# Mutation rounds on a minibinder against an Acinetobacter nucleotidyltransferase

The target was a nucleotidyltransferase from Acinetobacter.

Target sequence: MIPEFNMAGVIPPIRPEEPGHSPDRSPYITDIKSVVTRFATTPARIDILKGFLSYRKSFYDLGVIEGFQWIDGSFCQDIENIEYRDPDDIDVVTFYYIPQFETKSDKSFIDAFLNLLDSDYTKPLFKVDAYGMQLGTTFSPATVKQLSYWYSMWSHRKSDNIWKGFVQVPLSPEADQQANIFLNEIKIKEDKQ

Starting binder sequence: MRDLSDDDEELAIKFLKSIRDRPKDKDSGFSKPQEKRLLRQLANVFGVDYDEILEAYKEVRDD

Structure prediction before any mutation:
Amino acid sequence: MIPEFNMAGVIPPIRPEEPGHSPDRSPYITDIKSVVTRFATTPARIDILKGFLSYRKSFYDLGVIEGFQWIDGSFCQDIENIEYRDPDDIDVVTFYYIPQFETKSDKSFIDAFLNLLDSDYTKPLFKVDAYGMQLGTTFSPATVKQLSYWYSMWSHRKSDNIWKGFVQVPLSPEADQQANIFLNEIKIKEDKQ
Amino acid sequence: MRDLSDDDEELAIKFLKSIRDRPKDKDSGFSKPQEKRLLRQLANVFGVDYDEILEAYKEVRDD
Repeated sequence: MIPEFNMAGVIPPIRPEEPGHSPDRSPYITDIKSVVTRFATTPARIDILKGFLSYRKSFYDLGVIEGFQWIDGSFCQDIENIEYRDPDDIDVVTFYYIPQFETKSDKSFIDAFLNLLDSDYTKPLFKVDAYGMQLGTTFSPATVKQLSYWYSMWSHRKSDNIWKGFVQVPLSPEADQQANIFLNEIKIKEDKQ
Repeated sequence: MRDLSDDDEELAIKFLKSIRDRPKDKDSGFSKPQEKRLLRQLANVFGVDYDEILEAYKEVRDD
């Protein structure tokens, strides 16, 4: 489960009441339905989640169905109460296995896949600020450096460097189908006045 | 890119050619900052140093 926002309006970096060395810490591994349930709290957030599910489907349509994502940004904060605004997008690093060689040799696959790594493409289309990292490559100093960079950068809020957590969610075409149904059925309490 | 399998190296070259071949006129919106960002994303994708991707990209452009 994703911990509740703490007094600073961020996800806590370690589960509350755990000691500072606890392995039960950010990123918090959960499923896509739990992400939707937790964050589909305003019309703006619902629009972002619809874009996020479409972004994930774009990977599935290319045959990229195994891996997971780290998600972060103001979307993963209590931004409405901290800054009195809606979040604009969701920050995503997708960790994936690229499919069989025949598929990844196709020019249409190459061009489409690059678009999913291009925030100038993904922000207007999906409301996703997109990054990626391939799984299954040789473990190297470069991979350690890049993984440490993402973990370090997403463990602190940009404005004040407060230590915070973020979320991990697997790629799962089947789970996404159920999450889409749930998301389309959500009724926002604000509509009732 | 010494740490990549032959298949991954071939794939990396295909991605670099795709970046090279993107339209670069002023109206397309593809610019040097966007090119650098995509090259950095490829370094992240393949788990290699940015300088290795940049060196490979220069070779792809010179072909």

All structures and binding changes described here were predicted by a computational model, not observed in experiments.

Round 1. The V45A substitution was predicted to enhance affinity for the target. In the binder's second helix, Val45 had rested against target Tyr96 and formed a backbone-to-backbone hydrogen bond with target Gln134. Ala45 gave up the tyrosine contact but kept the bond. Elsewhere, binder Asp8 gained a hydrogen bond to target Gln134, and binder Asp3 and Arg22 met target Ser140 and Leu114, respectively. The smaller, helix-favoring alanine may have let the binder seat better. This design became the current lead.

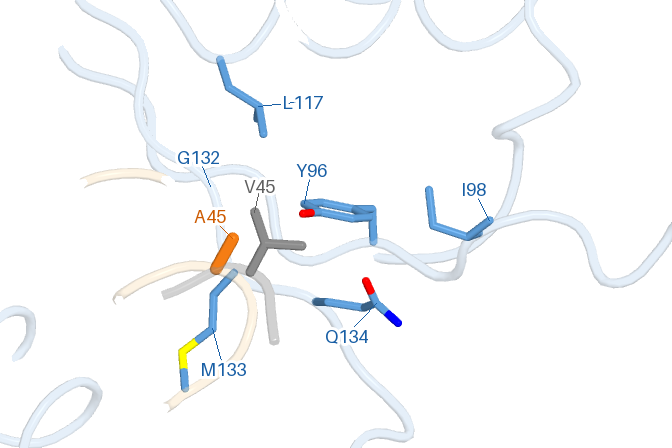
Close-up of V45A, with the old side chain in gray, the new one in orange, and target residues including Tyr96 and Gln134 in blue. Dashes in these pictures mark polar contacts in a single prediction; a bond that most other predictions lack is treated as absent in the text.

Round 2. The computed binding outlook for K14D was likely positive. Lys14, in the binder's first helix, had lain against target Ser105 and Ile110. Asp14 kept those contacts and added a hydrogen bond to Ser105. Target Leu114 also gained contact with binder Leu38 and lost it with binder Arg22. A short carboxylate is a good acceptor for a serine hydroxyl, which plausibly accounted for the gain. The mutation was carried forward.

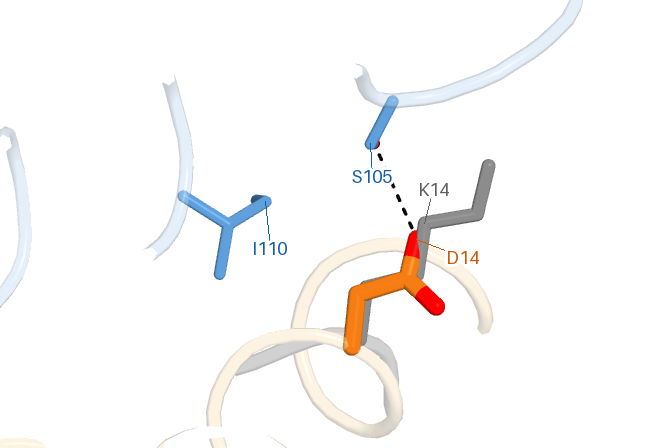
Close-up of K14D with target Ser105 and Ile110.

Round 3. The binder bearing A45G was modelled to engage the target far less tightly than the current lead. Gly45 retained alanine's backbone hydrogen bond with target Gln134 and also bonded to the backbone of target Gly132, so the contacts did not explain the loss. Glycine's flexibility may have destabilized the second helix. Together with round 1, this suggested a need for a small residue that still supports a helix. Ala45 stayed.

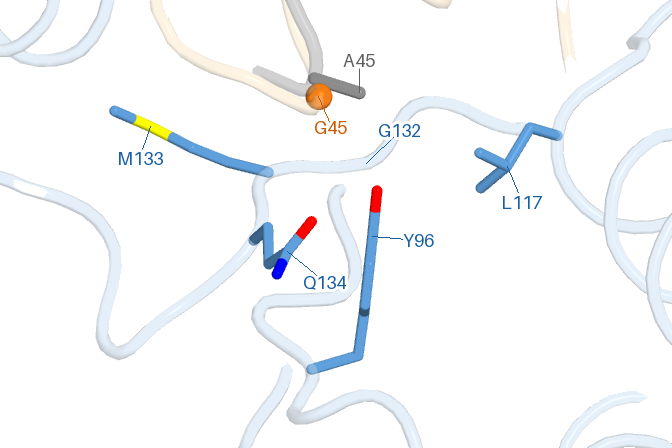
Close-up of A45G with target residues including Tyr96, Gly132 and Gln134.

Round 4. The F15L substitution enhanced predicted affinity. In the binder's first helix, Phe15 had sat on the hydrophobic patch formed by target Ile110, Phe113 and Leu114. Leu15 held on to Phe113 and Leu114 but no longer reached Ile110, so added contact was not the explanation. Leucine may simply have fitted this helical surface more comfortably than the rigid ring, while remaining nonpolar. F15L joined the current lead.

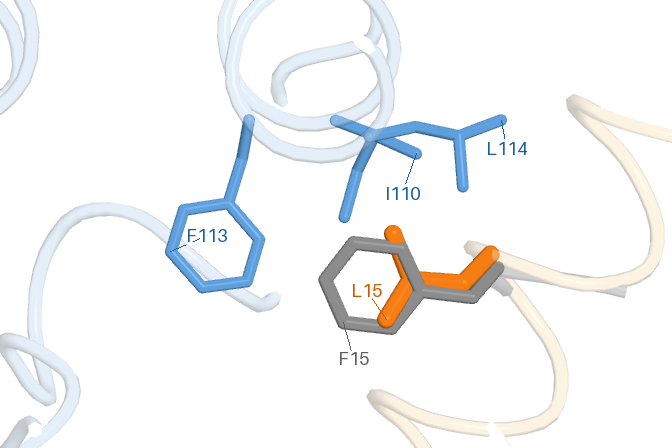
Close-up of F15L with target Ile110, Phe113 and Leu114.

Round 5. For S18G, the modelled binding outlook was likely negative. Ser18, in the binder's first helix, had hydrogen-bonded to target Asp111, whereas Gly18 only grazed target Ile110, Asp111 and Leu114. Hydrogen bonds were gained from binder Asp14 to target Ser105 and from binder Gln34 to target Asp120, and binder Leu15 reached Ile110. These apparently did not make up for the missing hydroxyl and a potentially looser helix. Ser18 was retained.

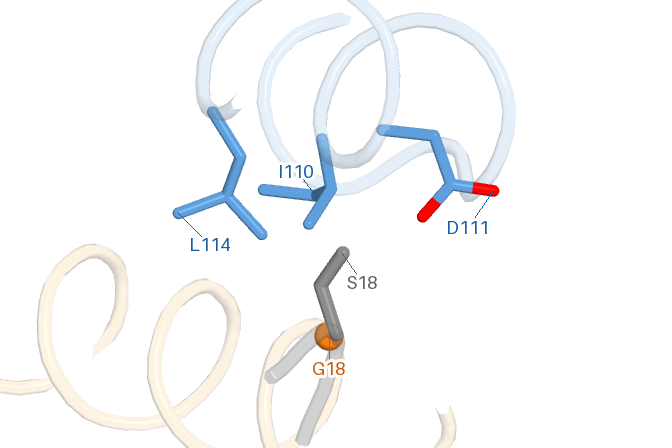
Close-up of S18G with target Ile110, Asp111 and Leu114.

Round 6. The binder bearing R22H was expected to engage the target less tightly than the current lead. From the loop between the binder's helices, Arg22 had made a hydrogen bond to target Asn115 and a salt bridge with target Asp118. His22 merely brushed Asn115, and binder Leu38 lost contact with target Leu114. Histidine is shorter and mostly uncharged at neutral pH, so it probably lacked both the reach and the charge for this site. The mutation was dropped.

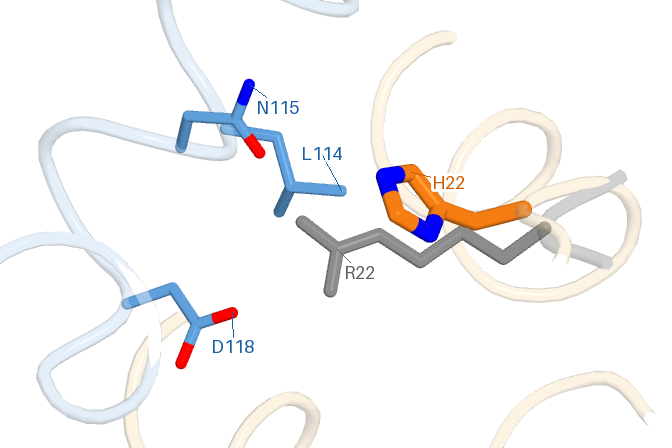
Close-up of R22H with target Leu114, Asn115 and Asp118.

Round 7. The L42F substitution was predicted to reduce affinity sharply. Leu42, in the binder's second helix, had made only glancing contact with target Leu114 and Leu117. With Phe42, the binder could not be placed reliably on the target, leaving no new contacts to interpret. The larger ring may have crowded the interface or disturbed the packing between the binder's own helices. The current lead kept Leu42.

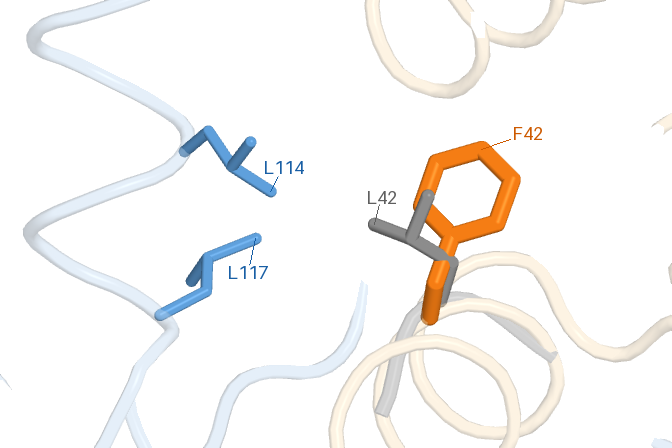
Close-up of L42F with target Leu114 and Leu117.

Round 8. The predicted binding outlook for I19V was likely neutral. Ile19, in the binder's first helix, had leaned on target Leu114, and Val19 did the same, while binder Leu42 also settled against that leucine. Both isoleucine and valine are branched and nonpolar, and the extra carbon of isoleucine seemed dispensable. With no clear gain, Ile19 remained.

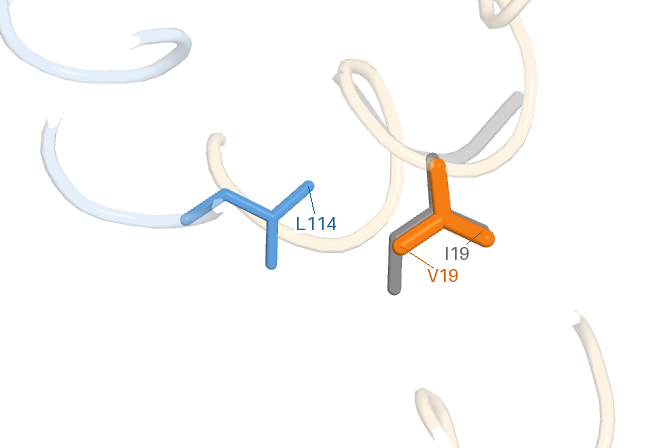
Close-up of I19V with target Leu114.

Round 9. The binder bearing D3Y was computed to engage the target about as tightly as the current lead. Asp3, in the binder's N-terminal loop, had made a backbone hydrogen bond to target Thr138 and contacted target Ser140. Tyr3 preserved both and added packing against Thr138. A bond made through the backbone can survive a change of side chain, which may explain why such different residues performed alike. D3Y was not carried forward.

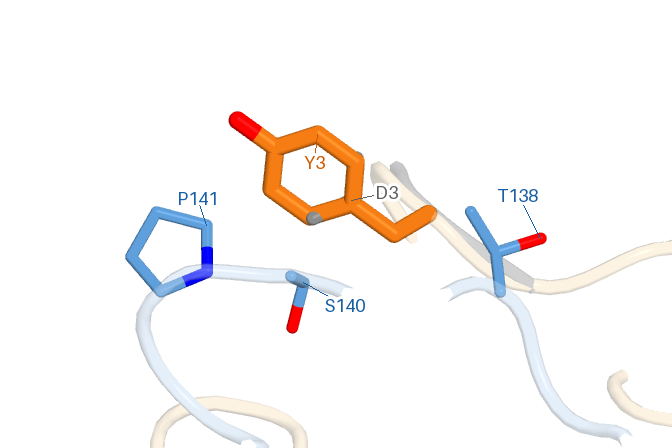
Close-up of D3Y with target Thr138, Ser140 and Pro141.

Round 10. The L38Y substitution greatly reduced predicted affinity. Leu38, in the binder's second helix, had nestled against target Leu114 and Asp118. The tyrosine variant gave no trustworthy bound arrangement, so the cause could only be inferred. A long, rigid ring with a polar tip probably did not fit the space that leucine occupied. Leu38 was kept.

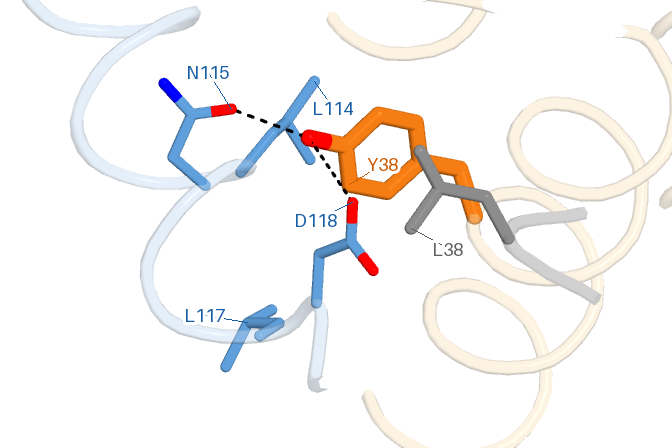
Close-up of L38Y with target Leu114, Asn115, Leu117 and Asp118.

Round 11. For E10D, the computed binding outlook was likely neutral. Glu10, in the binder's first helix, had only skimmed target Lys104, and the shorter Asp10 had no persistent contact with the target. Although the charges were complementary, this marginal pairing appeared to contribute little. The current lead was unchanged.

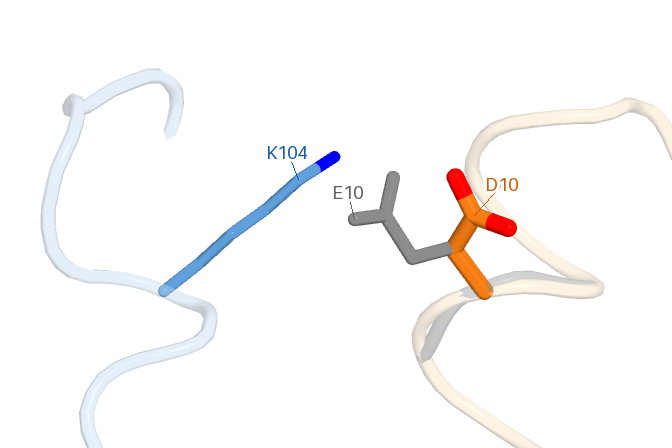
Close-up of E10D with target Lys104.

Round 12. The binder bearing L15I was predicted to engage the target far less tightly than the current lead. Binder Leu15 had contacted target Phe113 and Leu114, whereas Ile15 contacted Ile110 and Phe113. On the second helix, binder Gln41 lost its hydrogen bond to the backbone of target Leu117 and its packing against target Tyr131. Gains elsewhere did not compensate: binder Arg22 met target Leu114, binder Gln34 hydrogen-bonded to target Asp120, and binder Arg37 formed a salt bridge with target Asp118. Unlike leucine and phenylalanine, isoleucine branches next to the backbone, which may have shifted how the helices sat on the target. Leu15 stayed.

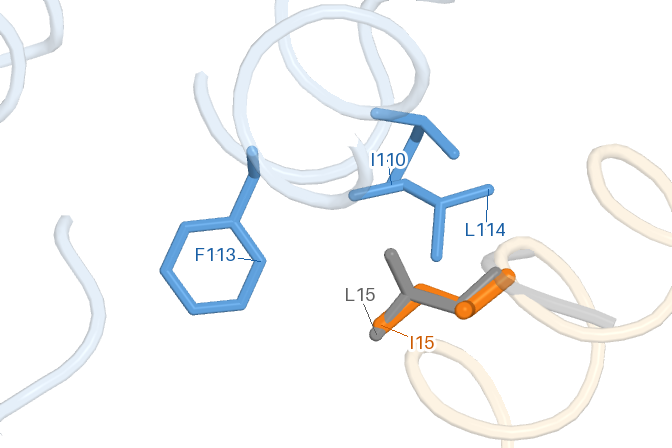
Close-up of L15I with target Ile110, Phe113 and Leu114.

Round 13. The R22Q substitution was modelled to reduce affinity severely. Arg22 had tied the binder's loop to target Asn115 and Asp118, but with Gln22 the binder's placement became uncertain. Glutamine can form hydrogen bonds but not a salt bridge. Read alongside the histidine result, this suggested that polarity alone was insufficient and that arginine's charge, length or both mattered. Arg22 was retained.

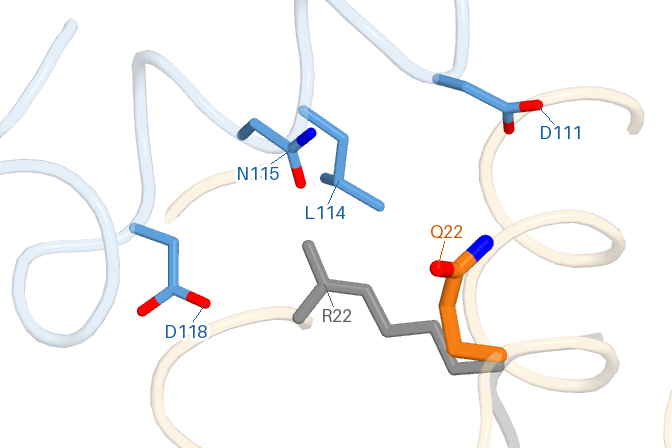
Close-up of R22Q with target Asp111, Leu114, Asn115 and Asp118.

Round 14. The predicted binding outlook for L11R was strongly negative. Leu11, in the binder's first helix, had made a nonpolar contact with target Ile98. No dependable model of the complex emerged with Arg11. Placing a charged group against a hydrophobic surface means stripping away its water with little in return, a plausible cause of the loss. The mutation was discarded.

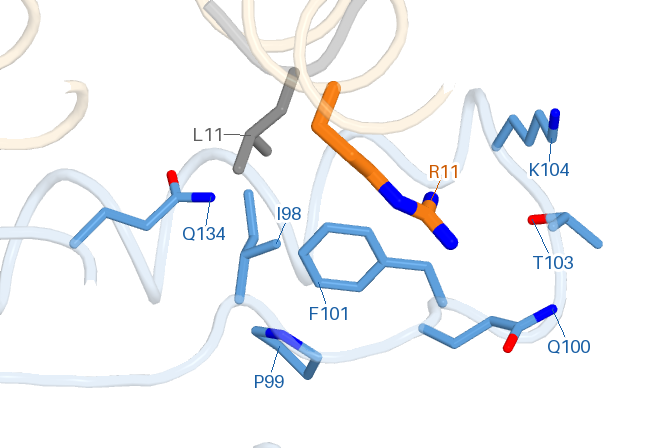
Close-up of L11R with target residues including Ile98, Pro99, Phe101 and Lys104.

Round 15. The binder bearing L11F was predicted to engage the target more tightly than the current lead. Where binder Leu11 had reached only target Ile98, Phe11 lay against target Ile98, Pro99, Phe109, Ile110 and Phe113. Binder Asp14 also gained hydrogen bonding to target Ser105, and binder Leu15 picked up target Ile110. The aromatic ring appeared to fill a hydrophobic pocket that leucine had only partly occupied, consistent with the poor result for arginine. L11F was kept.

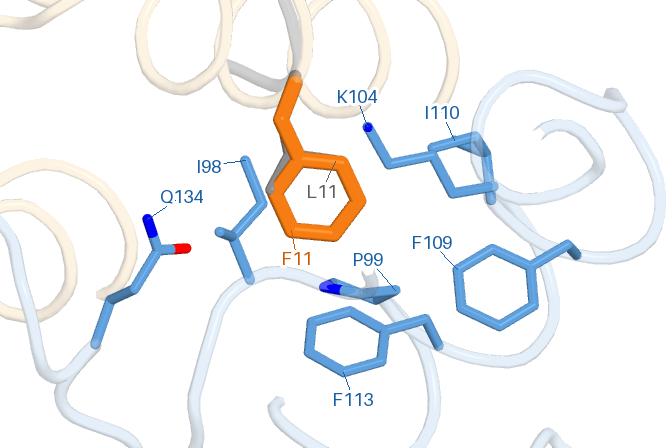
Close-up of L11F with target residues including Ile98, Pro99, Phe109, Ile110 and Phe113.

The best design overall came from round 15 and combined L11F, K14D, F15L and V45A. It was predicted to bind far better than the starting design, and its interface was modelled with confidence.

Final binder sequence: MRDLSDDDEEFAIDLLKSIRDRPKDKDSGFSKPQEKRLLRQLANAFGVDYDEILEAYKEVRDD

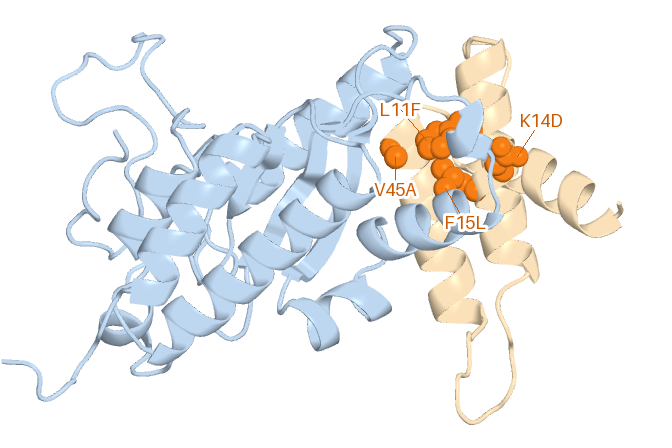
The whole final complex, with the target in pale blue, the binder in pale orange, and the side chains that differ from the start as orange spheres.

The predictions favored a binder that covered the target's hydrophobic surface with closely fitting nonpolar side chains. Binder position 11 did best with phenylalanine, in the pocket lined by target Ile98, Pro99, Phe109, Ile110 and Phe113. Around target Leu114, leucine was the best residue tried at binder positions 15, 38 and 42, while position 19 accepted isoleucine or valine. Binder position 45 favored alanine, small and helix-forming, where its backbone met target Gln134.

Around that core, the predictions favored specific polar partners: binder Asp14 for target Ser105, binder Ser18 for target Asp111, and the long, positive binder Arg22 for target Asn115 and Asp118. The final model also paired binder Asp8 with target Gln134, binder Gln34 and Arg37 with target Asp120, and binder Gln41 with the target backbone at Leu117 and Ala130, although these positions were never mutated. Binder positions 3 and 10 were indifferent to the changes tried. The binder changes to avoid, on these predictions, were glycine at helical positions 18 and 45, arginine at 11, isoleucine at 15, bulky aromatic rings at 38 and 42, and shorter, uncharged replacements for Arg22.